Mutating a minibinder against an Actinomadura Aha1-like protein

The target is an Actinomadura protein containing an Activator of Hsp90 ATPase homologue 1/2-like C-terminal domain.

Target sequence: MSGARHRLTGRLTVALPSGEAFPLFTAQGERRWVPHWEPSFPAPVADDAEPGTVFQTPDRDHGQTTTWIVVDATPGRRIRYARVTPGVSAGTVSVVLEQAGDHSNVTVTYELTALSDDGAAHLRRFADGYPAFLTGWQDAISQALHAETLDNDGQGPTA

Starting minibinder, 86 residues: SRLYDAAVEFLENHPDAEILKKLLGERSFRLLMRNKKKPDEIPFDFMVVVDGDEPKGVRIGGDYFPAEDIDEDDLVDLLREEFDLD

The two are predicted to dock like this:
């Protein structure tokens, strides 16, 4: 049953217009809100959202490295990644933003195919917790934006 | 939340556990933590999904457990196992 495929879609809101929210979902922008996000770029890139951009992250659970490729991007509206964690899973992650005034409605879709029986088990557990996974994104982004607002207000002009 | 509080109490009193960050969000209470005997490992993320203070579920090591399936003692056992704590 390796090769099981899951398509997982959910939504969250971001308290920014879509052009300002979009960078939160780029490799470098996720550093603002993902607690331990360390993307590494094998080659220097000027725009980490440019299609063809490659970066790698350590896998949190297995000591593996996940390779990410930006496969499509429309700045301010959407970005789509291919990702591979060897021997575990491969597929795509899509983020679509729709502006709603001064907020954005964000749809996040993971579409992953397991590459092993262990990968299939992990993917099933990920799927069972996908709503909780996005709840975490929602809170982490909200906390990061709130902290940035307080830092700007509390640390206005440098003394 | 009784589940988040139990996790914090256990981890704060364990000599090998290090809480790196506490993140209390609107719908989730989260910990970023590390086993001090394994300082080179990527820190782990533990999360309780909440409705107000009511726990709805726990996410540990990629696994999700509805709150009705896990009590405080079960949670501590899972934290010991997942984070390799005595």
């Amino acid at each position: 049953m390796s090769g099981a495929r899951h398509r997982l879609t959910g939504r969250l809101t971001v308290a920014l217009p879509s052009g300002e929210a979009f960078p939160l979902f780029t490799a470098q922008g996720e550093r603002r809100w993902v607690p331990h996000w360390e993307p590494s770029f094998p080659a220097p890139v000027a725009d980490d959202a440019e299609p063809g951009t490659v970066f790698q992250t350590p896998d949190r659970d297995h000591g593996q490295t996940t390779t990410w490729i930006v496969v499509d991007a429309t700045p301010g509206r959407r970005i789509r990644y291919a990702r591979v964690t060897p021997g575990v899973s491969a597929g795509t992650v899509s983020v679509v933003l729709e502006q709603a005034g001064d907020h954005s409605n964000v749809t996040v879709t993971y579409e992953l195919t397991a590459l092993s029986d262990d990968g299939a088990a992990h993917l099933r557990r990920f799927a069972d917790g996908y709503p909780a996974f996005l709840t975490g994104w929602q809170d982490a982004i909200s906390q990061a934006l709130h902290a940035e607002t307080l830092d700007n207000d509390g640390q206005g002009p440098t003394a | 939340s009784r589940l988040y509080d139990a996790a914090v109490e256990f981890l704060e009193n364990h000599p090998d556990a290090e809480i790196l960050k506490k993140l209390l969000g609107e719908r989730s209470f989260r910990l970023l933590m590390r086993n001090k005997k394994k300082p080179d490992e990527i820190p782990f993320d533990f999360m309780v999904v909440v409705d107000g203070d009511e726990p709805k579920g726990v996410r540990i090591g990629g696994d999700y457990f509805p709150a009705e399936d896990i009590d405080e003692d079960d949670l501590v056992d899972l934290l010991r196992e997942e984070f390799d704590l005595d």

The site on the target combines a helical stretch from R125 to Q143 with loop residues P35 and H36 and the segment around P58 and R60. Every structure here, like every gain, loss or lack of change, is a computational estimate rather than a measurement. Each design adds one mutation to the best so far, called the working design, and is compared with it.

What does D63E do in the binder's fifth strand?

Prediction: The predicted effect is negative. D63 lies against target R125 and forms a salt bridge with it, while E63 keeps the contact but loses the bridge. The charge is the same, so the extra methylene probably misplaces the carboxylate. D63 stays.

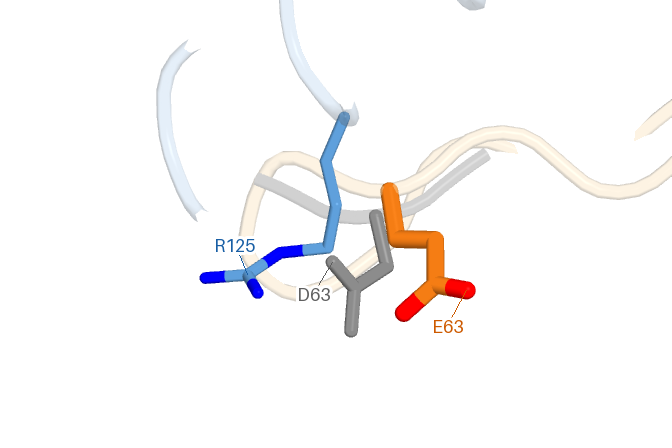
D63E beside target R125, with the old side chain gray, the new one orange and target residues blue. In every panel, a dashed line is a polar contact in that particular model; the text follows the consensus of the predictions, so the two can differ.

How does G25H, in the loop after the binder's first strand, fare?

Prediction: It is predicted to be strongly deleterious. G25 only grazes target D139 and Q143, and with histidine the binder cannot be placed reliably. The loop may need glycine's small size or backbone freedom to approach the helix, and G25 is kept.

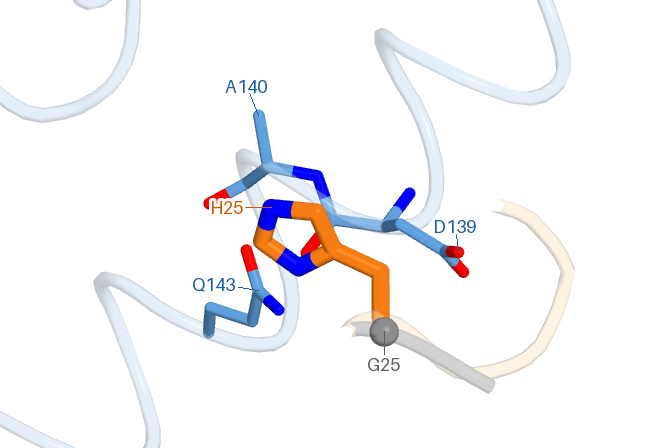
G25H laid onto the earlier design's pose, with target D139, A140 and Q143.

What happens with F44L in the binder's third strand?

Prediction: This design is predicted to bind more tightly. F44 hardly reaches target R60, whereas L44 packs against it. Leucine seems to fit along the arginine's hydrocarbon stem better than the rigid ring does. F44L joins the working design.

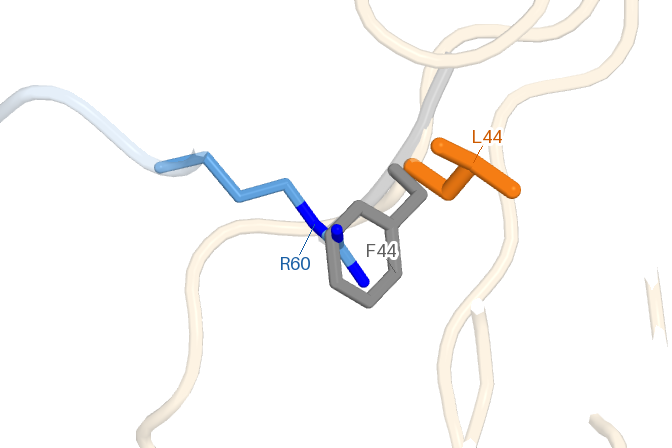
F44L beside target R60.

Does reversing a charge with E26K, in a binder loop, matter?

Prediction: The mutation is predicted to be neutral. Both residues hydrogen-bond to target D139 through the backbone, which may be why a positive charge gains nothing even near an aspartate. E26 stays.

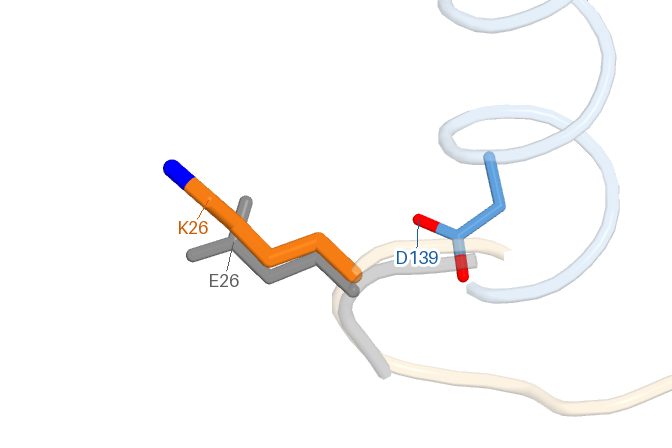
E26K beside target D139.

What about P43L, in the loop before the binder's third strand?

Prediction: Predicted affinity is far lower. P43 rests against target H36, but the leucine design has no dependable binding pose. Proline offers a compact ring and a constrained backbone, and leucine probably replaces neither. P43 is retained.

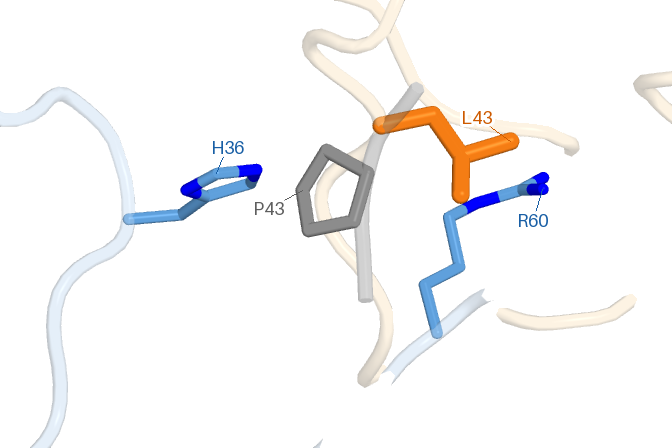
P43L overlaid on the earlier design's pose, with target H36 and R60.

What is the effect of M47Q in the binder's third strand?

Prediction: It is predicted to be very harmful. M47 covers target A132, and with glutamine the arrangement of the complex becomes uncertain. Glutamine is similar in length, but its polar amide is likely a poor partner for an alanine methyl group. M47 stays.

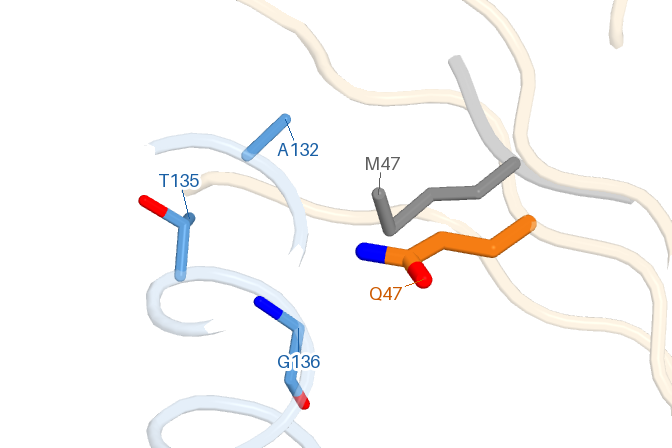
M47Q with target A132, T135 and G136.

How does G62H, in the loop before the binder's fifth strand, compare?

Prediction: The design is predicted to bind much more weakly. G62 brushes target D61, R125 and F126, while H62 instead packs against target H122 and hydrogen-bonds to it. These added contacts do not explain the loss, though a side chain might strain a turn suited to glycine. G62 remains.

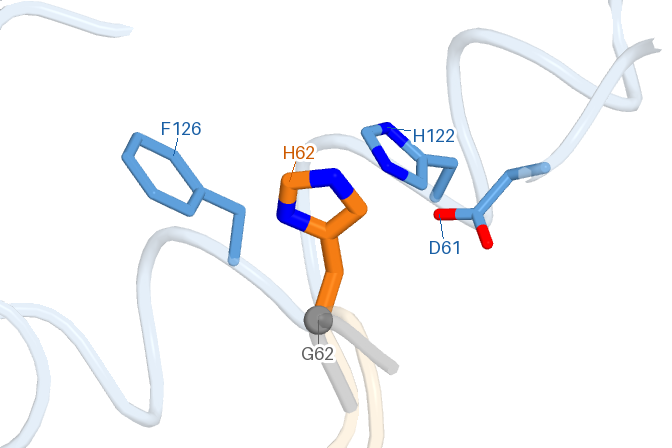
G62H with target D61, H122 and F126.

What does an aromatic side chain do in the binder's loop, as in P43W?

Prediction: The predicted effect is strongly negative. Proline's contact with target H36 gives way to a complex that cannot be modelled with confidence. Tryptophan can in principle stack with histidine, but compactness or loop shape appears to matter more here. The mutation is dropped.

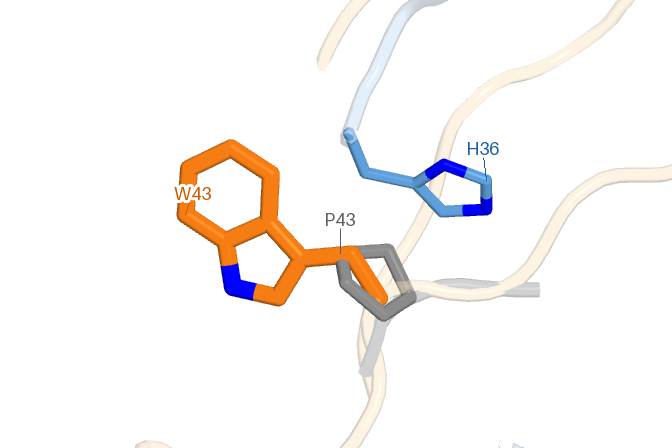
P43W laid onto the earlier design's pose, with target H36.

What if E26V makes that binder loop position nonpolar?

Prediction: It is predicted to be harmless, with no gain either. V26 keeps the backbone hydrogen bond to target D139. Acidic, basic and nonpolar residues fare alike, suggesting that the side chain contributes little. The working design keeps E26.

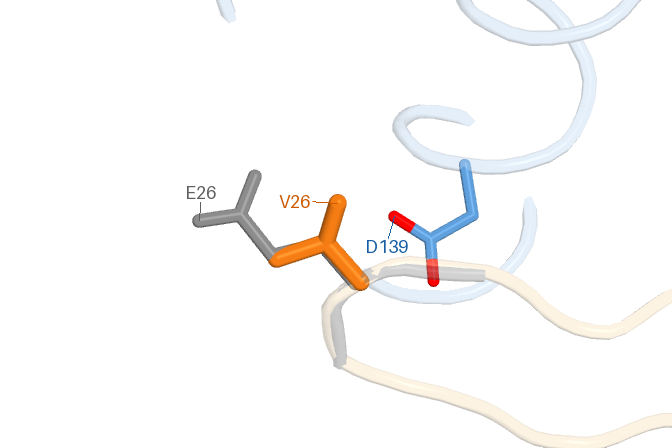
E26V beside target D139.

What follows from R59H in the binder's fourth strand?

Prediction: Predicted affinity is about the same. In the working design, R59 lies against target F133. H59 contacts target G129, A132 and F133 and hydrogen-bonds to the G129 backbone, but elsewhere binder E82 loses its salt bridge with target R60. The changes may cancel, and R59 stays.

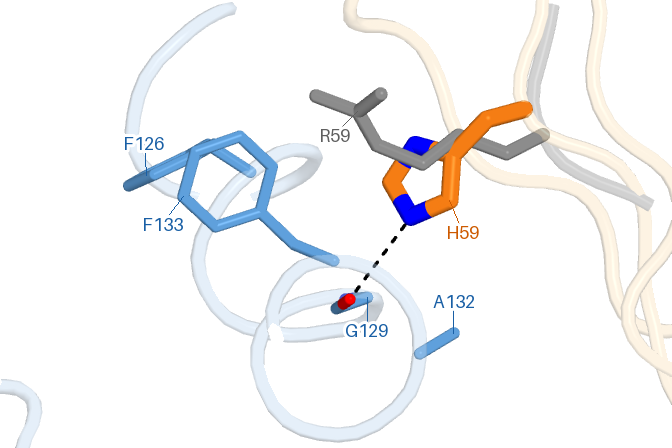
R59H with target F126, G129, A132 and F133.

How does V49F fare in the binder's third strand?

Prediction: It is predicted to be highly deleterious. V49 sits against target A132, whereas the phenylalanine design finds no trustworthy pose. Strand and helix probably lie too close here to admit a large ring. V49 is kept.

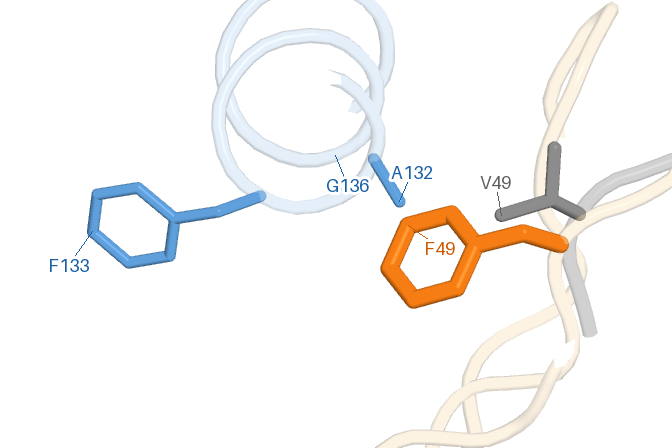
V49F with target A132, F133 and G136.

Does exchanging isomers with L44I in the same strand make a difference?

Prediction: Predicted affinity is lower. L44 packs against target R60, but I44 makes no lasting contact with the target. Since leucine also outperforms phenylalanine, shape seems to count for more than hydrophobicity alone. L44 remains.

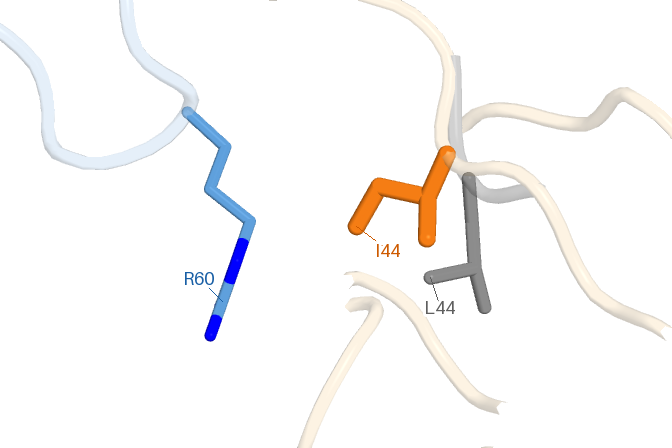
L44I beside target R60.

What does I42V do in the loop before that strand?

Prediction: It is predicted to be beneficial. I42 touches target H36, P58 and R60 and makes a backbone hydrogen bond to R60. V42 keeps all of this except the H36 contact. The contacts alone do not explain the gain, although removing a methyl group may ease crowding. I42V is carried forward alongside F44L.

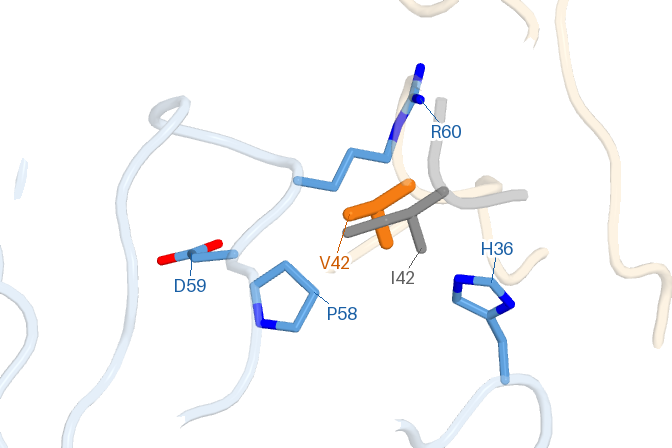
I42V with target H36, P58, D59 and R60.

And a small side chain at the next binder position, P43A?

Prediction: This design is predicted to bind far more weakly. P43 meets target H36, while alanine leaves the binder's placement unresolved. Alanine fares poorly just as leucine and tryptophan do, which points to the loss of proline's ring and backbone constraint rather than to bulk alone. P43 stays.

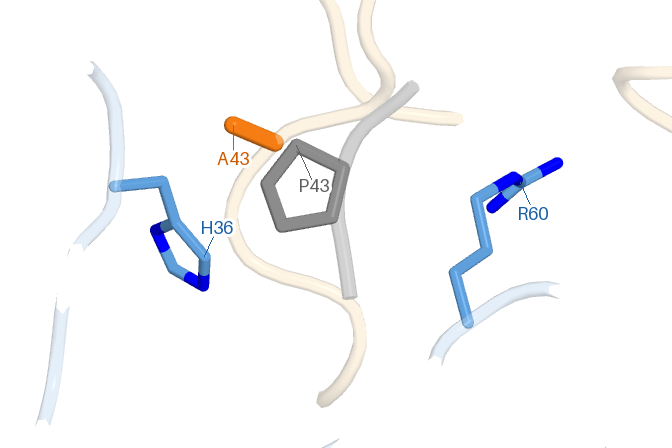
P43A overlaid on the earlier design's pose, with target H36 and R60.

What happens when G25K adds a positive charge to the loop after the binder's first strand?

Prediction: The predicted effect is sharply negative. Glycine skims target D139 and Q143, and lysine yields no reliable pose despite the nearby aspartate. As with histidine, the likely cause is crowding or a backbone shape that favors glycine. G25 is retained.

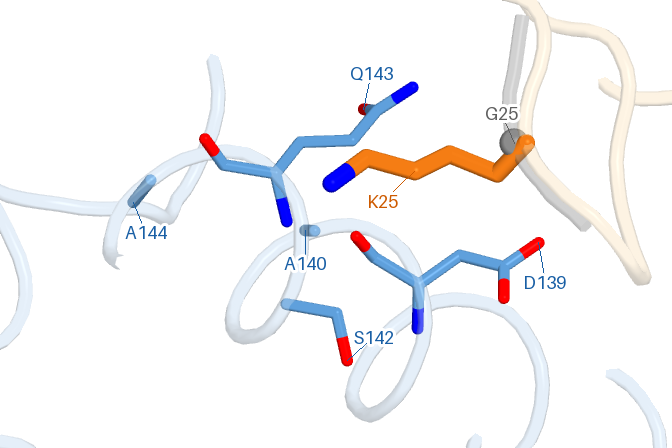
G25K laid onto the earlier design's pose, with target D139, A140, S142, Q143 and A144.

What comes of M47G in the binder's third strand?

Prediction: Predicted affinity is much lower. M47 now spans target A132 and G136, and without its side chain no convincing complex emerges. Together with the glutamine result, this suggests that the shallow patch needs nonpolar cover. Glycine may also loosen the strand. M47 stays.

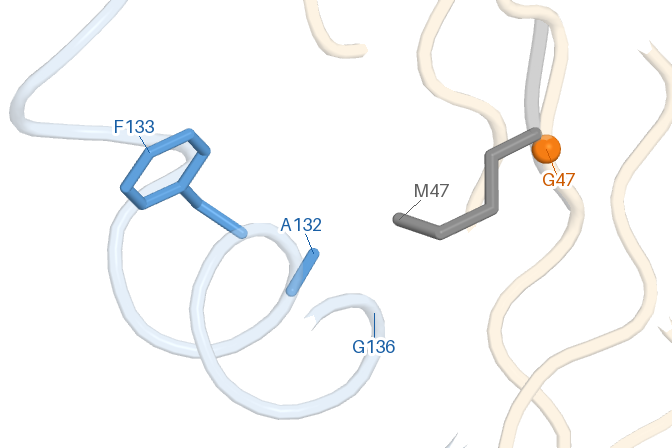
M47G with target A132, F133 and G136.

What is the effect of F83L in the binder's second helix?

Prediction: It is predicted to be helpful. F83 presses against target R60, while L83 only brushes it. Binder E82 also no longer sits close to the like-charged target D61. Less repulsion, or more room for R60, could account for the gain. F83L enters the working design.

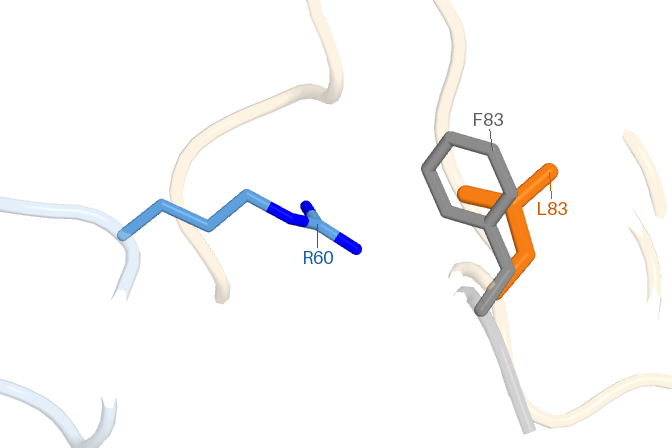
F83L beside target R60.

How does V42P, in the loop before the binder's third strand, compare?

Prediction: It is predicted to be harmful. V42 contacts target P58, D59 and R60. P42 keeps P58, R60 and the backbone hydrogen bond to R60, but loses D59. That loss, or the stiffness of consecutive prolines, may spoil the fit. V42 is kept.

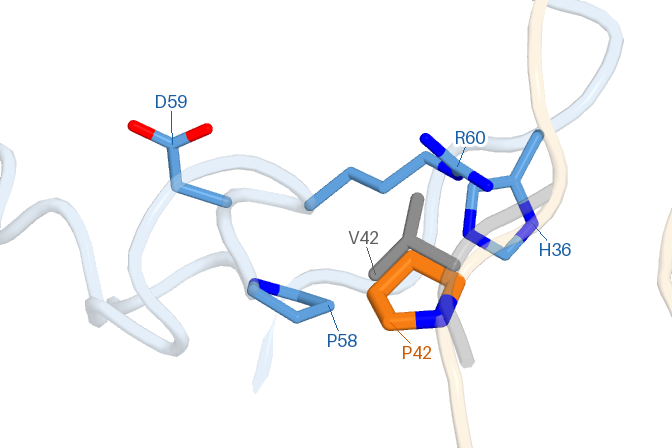
V42P with target H36, P58, D59 and R60.

Which design is best overall?

The F44L/I42V/F83L design ranks highest and is predicted to bind far more tightly than the start, with a confidently modelled interface.

Final sequence: SRLYDAAVEFLENHPDAEILKKLLGERSFRLLMRNKKKPDEVPLDFMVVVDGDEPKGVRIGGDYFPAEDIDEDDLVDLLREELDLD

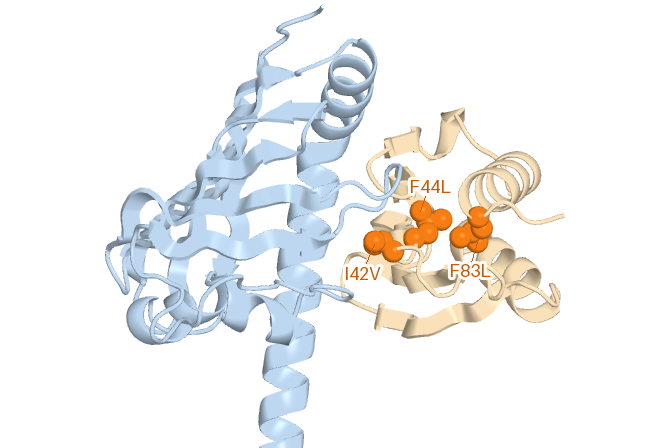
The whole final complex, with the target pale blue, the binder pale orange and the side chains changed by F44L/I42V/F83L as orange spheres.

What does this target want from a binder?

Along the target helix, the predictions favor a close approach. Binder L24 makes a backbone hydrogen bond to target Q143, and binder E26, R27 and S28 do so to target D139. Glycine is favored at binder position 25, while position 26 tolerates either charge or valine. Over target A132 and G136, the preference is for nonpolar side chains of fitting size, binder M47 and V49. Binder R59 and Y64 add packing nearby, with histidine an acceptable replacement for R59. Glycine is preferred at binder position 62, and aspartate at 63 for its salt bridge to target R125.

Around target H36, P58 and R60, the predictions favor compact nonpolar shapes: binder V42, P43 and L44, with leucine rather than phenylalanine at 83. In the final model, binder E41 and E82 also form salt bridges with target R60, though no mutation tests them directly.

The predictions argue against replacing binder G25, G62 or P43, making M47 polar or removing its side chain, placing a large ring at 49 and lengthening D63. They also disfavor isoleucine or proline at 42, and phenylalanine or isoleucine at 44.